User: A glycine near the end of the response regulator TmoT, from Hyphomicrobiales, leaves a spot on its helix with no side chain. How does this nanobody sit against it?

Target: MSEEKSAIAIVDDDDLVRRALCRLVVSLSYRALAFASGEAFLEAIDRDAPLCALVDLHMPDMNGLEVLAALRAHHTSLPAVIITGSDDERMRERCLNAGASAFLKKPLSREAVSAVIEGLR

Starting nanobody: QWQLVESGGGLVQAGGSLRLSCTASGFTVSKIKVGWYRQTAGNEREWVAFITHTDRTTYADSVKGRFTISRDNAKNTVYLQMNSLKPEDTAVYYCAAKRTLDSKDDVIELYYWGQGTPVTVSS

The predicted pose of the binder on its target:
């Protein structure tokens, strides 16, 4: 009887990017749990225990830093990987101080995503 | 897999001492930069101290002279000795380690955090 695949949460308001990340994660033999907003992700977090979350930094309403802060306020230890289209050293430091486990620049390679997930297992 | 487990927190009177421990599994603390952070409710995590793989130590001004970070390689553990504690030191203390992964096109930095150990300093 095979074990259930580990889940990776994907939080990105851009439908095309979110679907591409899901395909990438599935290609690495993980389940993908996709969320179009930080609010939807946070409402679901206690029901499905993902290995980690890939969270877009720039989203309307609730951005990736706010998602990260909310995760820590709920006393979760879920690793969070912040993803962005720009690589700003100041923003990277803010994400770290908010408790991020990694900071990745788009476009994401299969190799980079795989390395991060395997490093957090 | 890389894991960090903090321990040693608790309730202590002002002026007292505590020693926090951060035990690593999956890697060797002697080869990596390890640090302590602390967090109060509603705030970002505040850096407290680092120890590098070459045993260089650095401290935040607020704890300098009162806190000491050290490493025991035989136990794969990093310590934070906290003396002369003040109510302002009340926080959840987190151990953190940085791992650098080689990717063909990128250098990827992973940050591992422990679960945290609460410290309460009563006046």
């Amino acid at each position: 009887m095979s074990e259930e695949k580990s889940a990776i949460a994907i939080v990105d308001d851009d439908d095309l990017v979110r679907r591409a990340l899901c395909r990438l994660v599935v290609s690495l033999s993980y389940r993908a749990l996709a969320f179009a907003s930080g609010e939807a992700f946070l409402e679901a977090i206690d029901r499905d225990a993902p290995l980690c979350a890939l969270v877009d930094l720039h989203m309307p309403d609730m951005n990736g830093l706010e998602v990260l802060a909310a995760l820590r306020a709920h006393h979760t230890s879920l690793p969070a990987v912040i993803i962005t289209g720009s690589d700003d050293e100041r923003m990277r430091e803010r994400c770290l101080n908010a408790g991020a486990s990694a900071f990745l620049k788009k476009p994401l390679s299969r190799e980079a995503v795989s390395a991060v997930i395997e490093g957090l297992r | 897999q890389w894991q960090l487990v903090e321990s040693g927190g608790g309730l202590v009177q002002a002026g007292g001492s505590l020693r926090l421990s951060c035990t690593a599994s999956g890697f060797t603390v002697s080869k990596i930069k390890v640090g302590w952070y602390r967090q109060t409710a509603g705030n970002e995590r505040e850096w407290v101290a680092f120890i590098t793989h070459t045993d260089r130590t650095t401290y935040a001004d607020s704890v300098k002279g009162r806190f000491t970070i050290s490493r025991d390689n035989a136990k794969n553990t990093v310590y934070l000795q906290m003396n002369s504690l003040k109510p302002e030191d009340t926080a959840v203390y987190y151990c953190a380690a940085k791992r650098t992964l080689d990717s063909k096109d990128d250098v990827i930095e992973l940050y591992y955090w422990g679960q945290g150990t609460p410290v309460t300093v009563s006046s």

Expert: All structures and binding outcomes here are computational estimates, and none has been measured. Numbering is sequential along each chain, without an antibody scheme.

That glycine, target Gly119, lies against Leu110 and Tyr112 of the binder's CDR3 loop. Nearby, binder Tyr111 forms a backbone-to-backbone hydrogen bond with target Ser101, and framework Trp113 rests on target Leu96 and Gly99. This design is the initial template, the running best from which each candidate is made.

User: What does p.Leu101Val/p.Glu109Tyr/p.Tyr111Phe do to the binder?

Expert: Leu101 touches target Ala115, Glu109 grazes the target around Ala102, and Tyr111 lies on target Leu96 and Ser101. Predicted affinity is about the same, so the template stays. Val101 and Phe111 keep those contacts, while Tyr109 remains peripheral, suggesting that the hydroxyl of Tyr111 is dispensable.

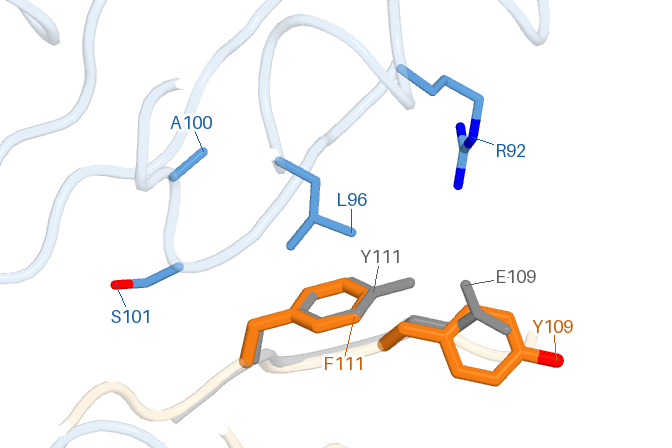
The edits p.Tyr111Phe/p.Glu109Tyr, with old side chains gray, new ones orange, and target Arg92, Leu96 and Ser101 blue. These views use one predicted model apiece and draw its polar contacts as dashes; the discussion ignores those that don't recur across predictions.

User: And p.Arg99Thr/p.Ile108His/p.Leu110Ile?

Expert: Arg99 skims target Gly119, Ile108 nestles against target Leu104, Ala112 and Val116, and Leu110 covers target Val116 and Gly119. This candidate is a far poorer predicted binder, with no reliable placement on the target. Polar histidine plausibly suits that hydrophobic patch badly, though its effect is not isolated.

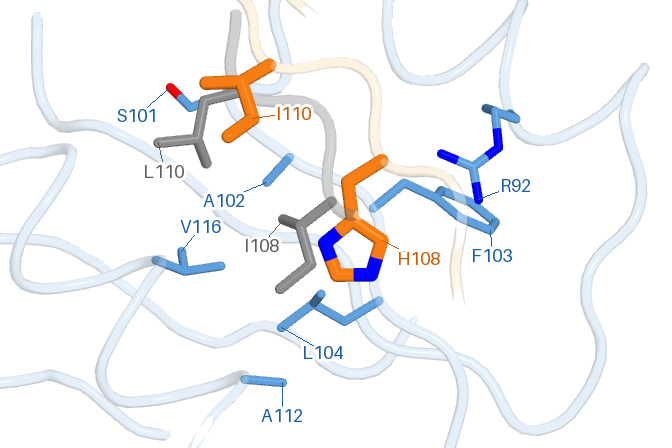
The edits p.Ile108His/p.Leu110Ile, overlaid on the template's pose, beside target Leu104, Ala112 and Val116.

User: What about p.Glu109Trp/p.Leu110Gln/p.Tyr111His?

Expert: Glu109 makes only glancing contact, whereas Leu110 and Tyr111 cover target Val116 and Leu96 respectively. Predicted affinity is much lower. No dependable pose emerges, perhaps because two hydrophobic contacts receive more polar side chains at once.

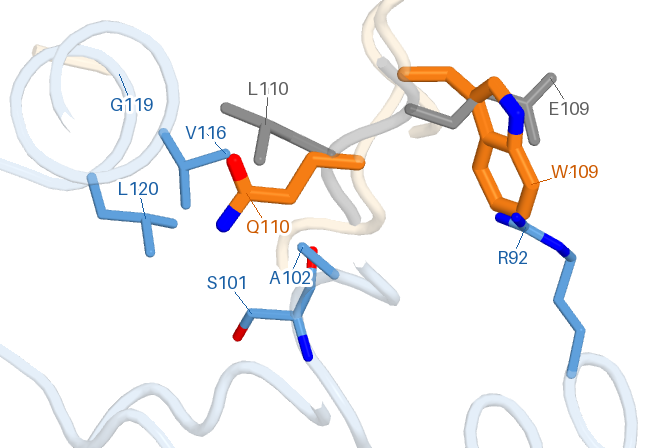
The edits p.Glu109Trp/p.Leu110Gln, overlaid on the template's pose, near target Arg92, Ala102 and Val116.

User: How does p.His53Ser/p.Asp55Gly/p.Tyr111Arg fare?

Expert: His53 and Asp55, in CDR2, have no consistent target contact, while Tyr111 meets target Leu96 and Ser101. By the model, this candidate is far less likely to bind, and its position is unresolved. The arginine is the likeliest cause, since it replaces a ring with a flexible, charged chain beside a leucine.

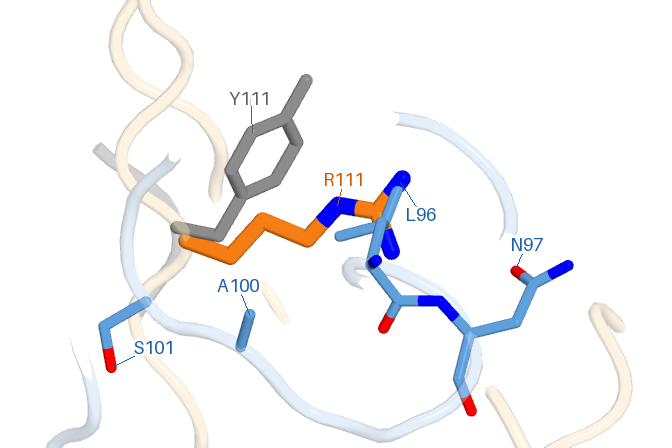
The edit p.Tyr111Arg, overlaid on the template's pose, with target Leu96, Asn97 and Ser101.

User: What happens with p.Leu101Phe/p.Leu110Lys/p.Tyr112Gln?

Expert: The leucines lie along the target helix at Ala115, Val116 and Gly119, and Tyr112 hydrogen-bonds to that glycine's backbone. These edits are predicted to diminish binding sharply. The new contacts cannot be established, but burying lysine's charge against a valine would probably be costly.

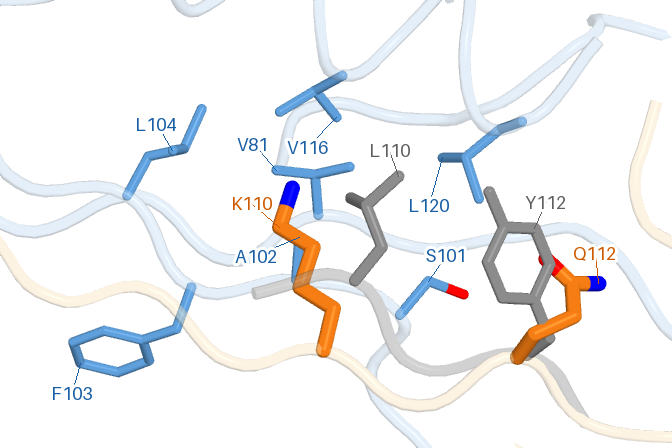
The edits p.Leu110Lys/p.Tyr112Gln, superimposed on the template's pose, near target Leu104, Val116 and Leu120.

User: And p.Leu101Gly/p.Leu110Phe/p.Tyr112Phe, at the same positions?

Expert: The original residues again cover target Ala115, Val116 and Gly119. The candidate is predicted to bind much more weakly and finds no convincing orientation. Glycine removes a side chain, Phe110 adds bulk, and Phe112 lacks the hydrogen-bonding hydroxyl. Any of these could matter.

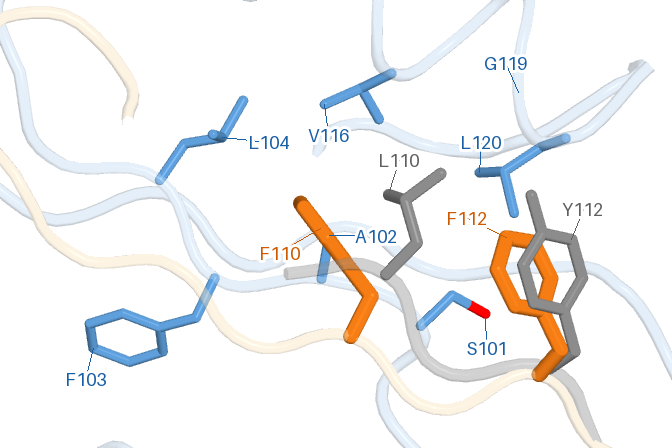
The edits p.Leu110Phe/p.Tyr112Phe, superimposed on the template's pose, beside target Val116, Gly119 and Leu120.

User: What comes of p.Glu109Trp/p.Tyr111Ser/p.Tyr112Val?

Expert: Glu109 sits at the margin, while the tyrosines rest on target Leu96 and Gly119. Predicted affinity is far lower, with no trustworthy pose. Exchanging both rings for small side chains probably removes too much contact surface.

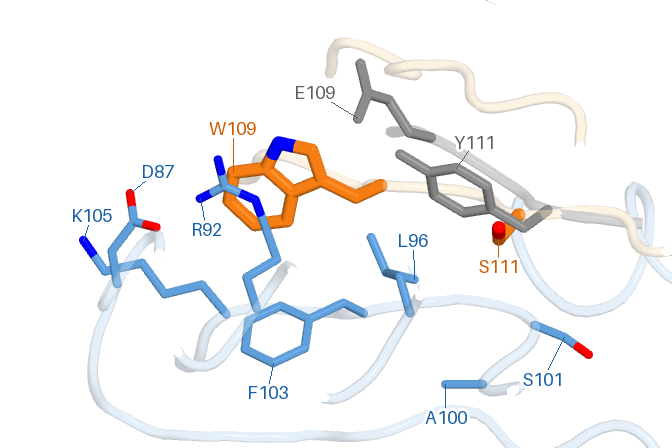
The edits p.Glu109Trp/p.Tyr111Ser with target Arg92, Leu96, Ser101 and Phe103.

User: How about p.Ile108Leu/p.Leu110Asn/p.Tyr111Arg?

Expert: Ile108 and Leu110 share target Val116, and Tyr111 covers target Leu96. This is a much poorer predicted binder, so the starting design remains the template. Its placement is uncertain, but asparagine and arginine would presumably shed water without finding good polar partners on these surfaces.

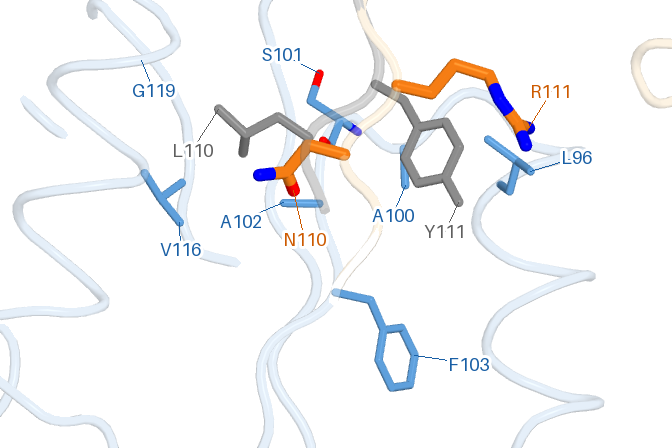
The edits p.Tyr111Arg/p.Leu110Asn, overlaid on the template's pose, near target Leu96, Ser101 and Val116.

User: What does p.Asp55Gly/p.Ser103Val/p.Lys104Leu do?

Expert: None of these binder residues touches the target consistently. The candidate is predicted to bind more tightly and becomes the template. Binder Val103 and Leu104 both settle against target Glu111, and binder Arg45 gains packing against target Asn97. The new side chains may extend the interface over the glutamate's nonpolar stem, although a contribution from Gly55 cannot be excluded.

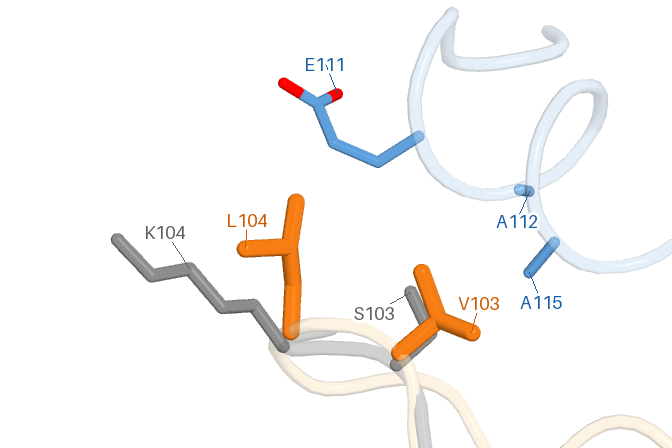
The edits p.Ser103Val/p.Lys104Leu beside target Glu111, Ala112 and Ala115.

User: And p.Leu104Ile/p.Leu110Ile/p.Tyr112Arg?

Expert: Binder Leu104 touches target Glu111, Leu110 meets target Val116 and Gly119, and Tyr112 now spans target Gly119 and Leu120. Predicted affinity is lower. Ile110 keeps its contacts and adds target Leu120, while Arg112 hydrogen-bonds to that leucine's backbone instead of the glycine's. Binder positions 103 and 104 both lose hold of target Glu111, which may explain part of the decline.

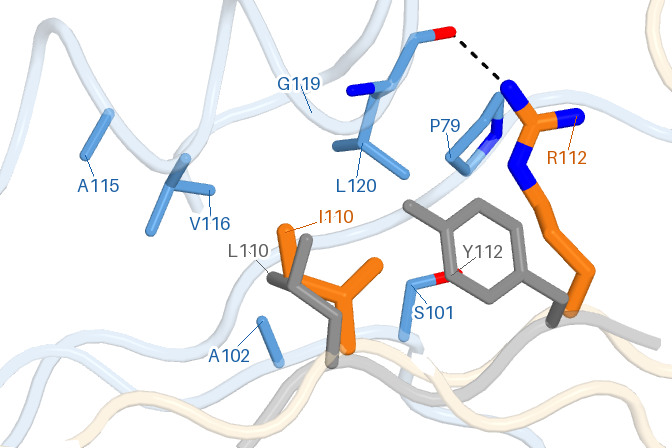
The edits p.Leu110Ile/p.Tyr112Arg with target Val116, Gly119 and Leu120.

User: What is the effect of p.Ile32Val/p.His53Ser/p.Thr54Ser?

Expert: These CDR1 and CDR2 residues make no lasting target contact. Together the edits are predicted to boost binding, and this candidate becomes the template. The smaller replacements make no lasting contact either, so the interface does not explain the gain. Both p.His53Ser and p.Asp55Gly have now appeared in improved candidates, which strengthens the suspicion against their earlier companion, p.Tyr111Arg.

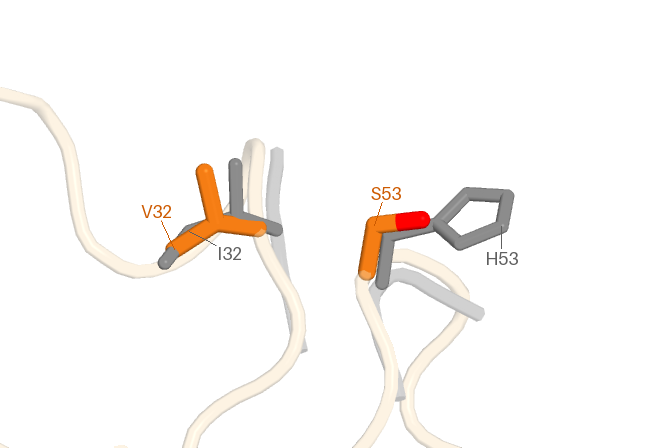
The edits p.Ile32Val/p.His53Ser, with no target residue near enough to draw.

User: How does p.Leu104Asn/p.Leu110Val/p.Tyr111Val compare?

Expert: Binder Leu104 rests on target Glu111, Leu110 on target Val116 and Gly119, and Tyr111 on target Leu96 and Ser101. The model makes this candidate much less likely to bind. Asn104 only brushes the glutamate, and Val110 trades its partners for target Leu120. Val111 retains the backbone bond and touches target Leu96, but the valines are probably too short to fill the same space.

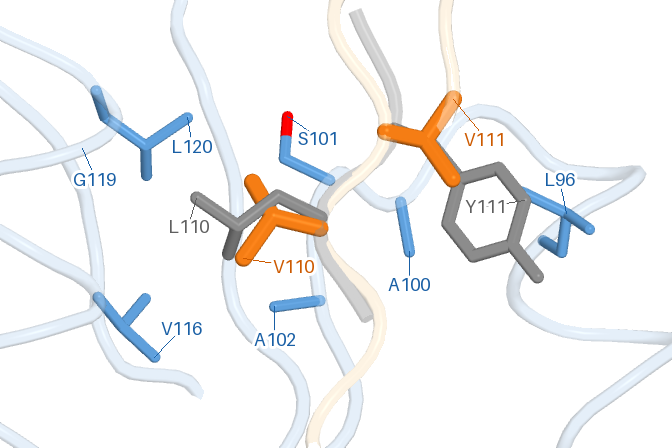
The edits p.Tyr111Val/p.Leu110Val near target Leu96, Val116 and Leu120.

User: What about p.Thr28Ile/p.Lys31Arg/p.Thr58Lys?

Expert: These residues, in CDR1 and CDR2, have no regular partner on the target. Predicted affinity is essentially unchanged, and the template stays. Their replacements find no partner either, consistent with positions outside the interface.

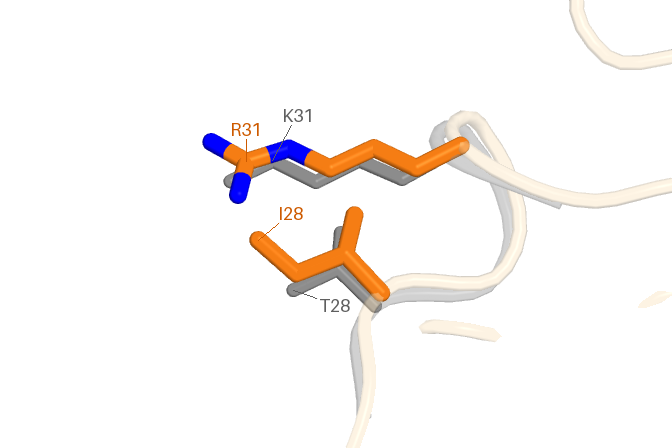
The edits p.Thr28Ile/p.Lys31Arg, with no target residue within drawing range.

User: And p.Leu101Arg/p.Glu109Phe/p.Tyr111Phe?

Expert: Leu101 meets target Ala115, Glu109 skims target Ser101 and Ala102, and Tyr111 covers target Leu96. The candidate is predicted to bind far more weakly. Yet Phe109 packs broadly, including against target Arg92, Leu96 and Phe103, and bonds to the last through its backbone. Meanwhile Arg101 disengages, Ile108 loses target Leu104, and Leu110 loses target Gly119. Since Phe111 was tolerated earlier, the likelier causes are the charge at binder position 101 or Phe109 drawing the loop out of place.

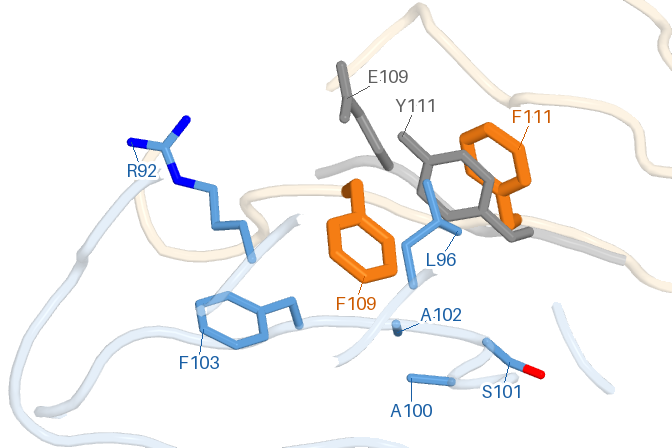
The edits p.Glu109Phe/p.Tyr111Phe beside target Arg92, Leu96 and Phe103.

User: What happens with p.Leu101Val/p.Tyr111Thr/p.Tyr112Trp?

Expert: Leu101 touches target Ala115, Tyr111 lies on target Leu96, and Tyr112 bonds to target Gly119. The result is a poorer predicted binder. Thr111 keeps its partners and Trp112 still packs, but without the hydrogen bond. Val101 hardly reaches the alanine, and binder Leu104 leaves target Glu111. Several small losses may be adding up.

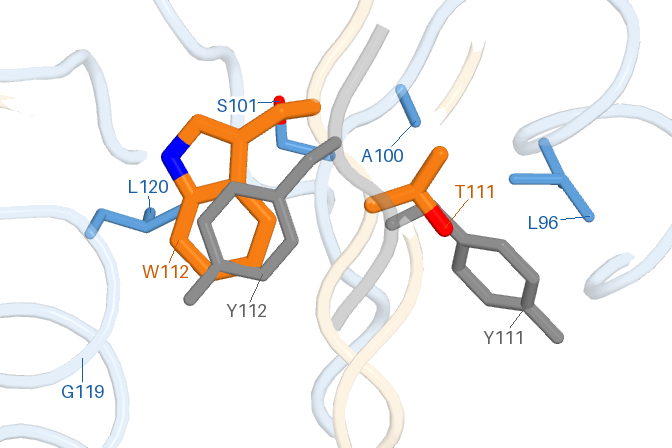
The edits p.Tyr111Thr/p.Tyr112Trp with target Leu96, Ser101, Gly119 and Leu120.

User: How does p.Val103Ile/p.Tyr111Thr/p.Tyr112Leu fare?

Expert: Val103 contacts target Glu111, Tyr111 meets target Leu96 and Ser101, and Tyr112 spans target Gly119 and Leu120. Predicted affinity is lower than the template's. Ile103 additionally reaches target Ala112 and Ala115, and Thr111 keeps the backbone bond, but Leu112 has no stable contact and Leu110 loses target Val116. Losing the tyrosines probably outweighs anything isoleucine adds.

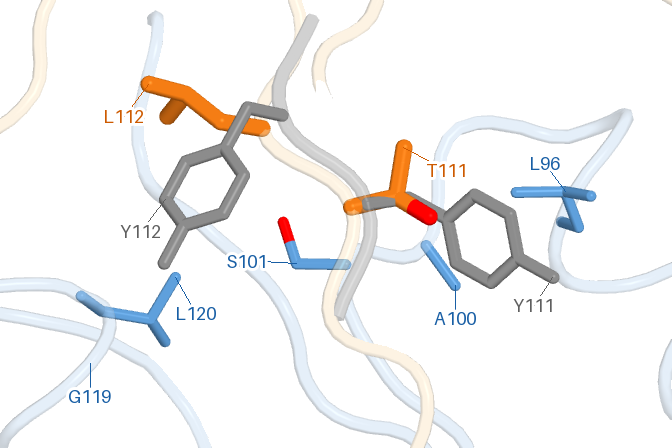
The edits p.Tyr111Thr/p.Tyr112Leu near target Leu96, Ser101, Gly119 and Leu120.

User: What does p.Arg56Ile/p.Thr100Arg/p.Val107Ile do?

Expert: Arg56, in CDR2, and Thr100 and Val107, in CDR3, do not engage the target steadily. The edits are predicted to diminish binding. The new residues do not engage it either, so contacts leave this result unexplained.

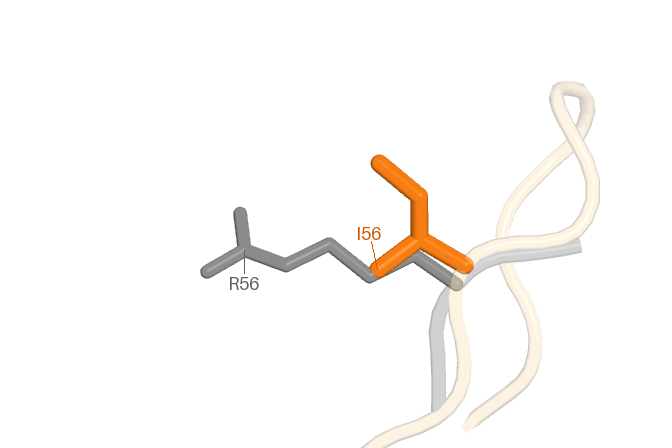
The edit p.Arg56Ile, with no target residue close enough to show.

User: And p.Arg99Pro/p.Leu101Lys/p.Tyr112Arg?

Expert: Arg99 grazes target Gly119, Leu101 rests on target Ala115, and Tyr112 bonds to the glycine's backbone. This candidate is far less likely to bind, by the model, and has no well-defined pose. Proline may distort the base of CDR3, while lysine and arginine bring charge to largely nonpolar contacts.

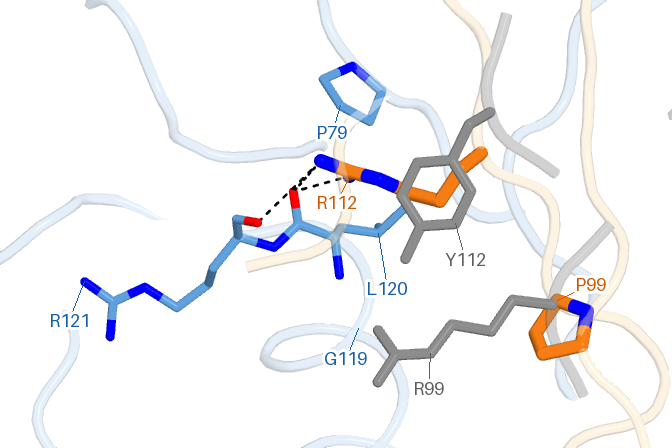
The edits p.Tyr112Arg/p.Arg99Pro, overlaid on the template's pose, beside target Gly119, Leu120 and Arg121.

User: Which design is best overall?

Expert: It is the template carrying p.Ile32Val/p.His53Ser/p.Thr54Ser/p.Asp55Gly/p.Ser103Val/p.Lys104Leu. Its predicted affinity is much higher than the starting design's, and its interface is modelled with moderate confidence.

Final sequence: QWQLVESGGGLVQAGGSLRLSCTASGFTVSKVKVGWYRQTAGNEREWVAFITSSGRTTYADSVKGRFTISRDNAKNTVYLQMNSLKPEDTAVYYCAAKRTLDVLDDVIELYYWGQGTPVTVSS

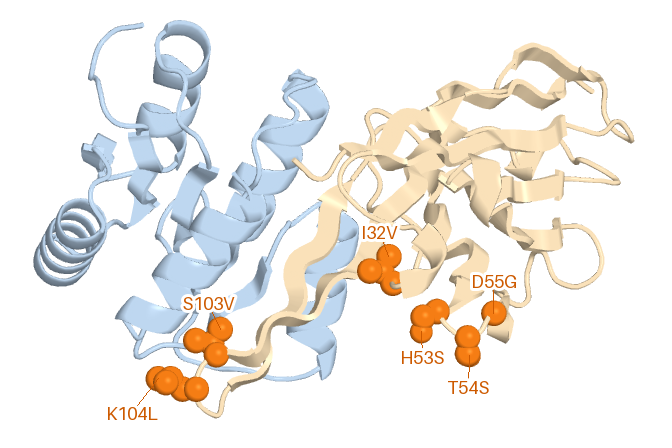
The whole final complex, with the target pale blue, the binder pale orange, and side chains that differ from the start as orange spheres.

User: What does this target want from a binder?

Expert: The predictions favor a hydrophobic CDR3 stretch secured by hydrogen bonds to the target's backbone. Binder Ile108 and Leu110 supply aliphatic side chains around target Val116. Binder position 111 suits an aromatic ring, tyrosine or phenylalanine, over target Leu96, with its backbone paired to target Ser101. At binder position 112, tyrosine offers both packing and a bond to target Gly119.

At the edge, the favored pattern is aliphatic side chains at binder positions 101, 103 and 104, against target Ala115 and Glu111. The unedited framework also takes part: Trp113 covers target Leu96, Arg45 bonds to the backbone of target Asn97, and Glu44 forms a salt bridge with target Arg94.

The predictions disfavor charged or small polar residues at binder positions 110 to 112, positive charge at 101, and trading established contacts for new ones around 109. Because the edits always come in groups, each single-position preference remains an inference.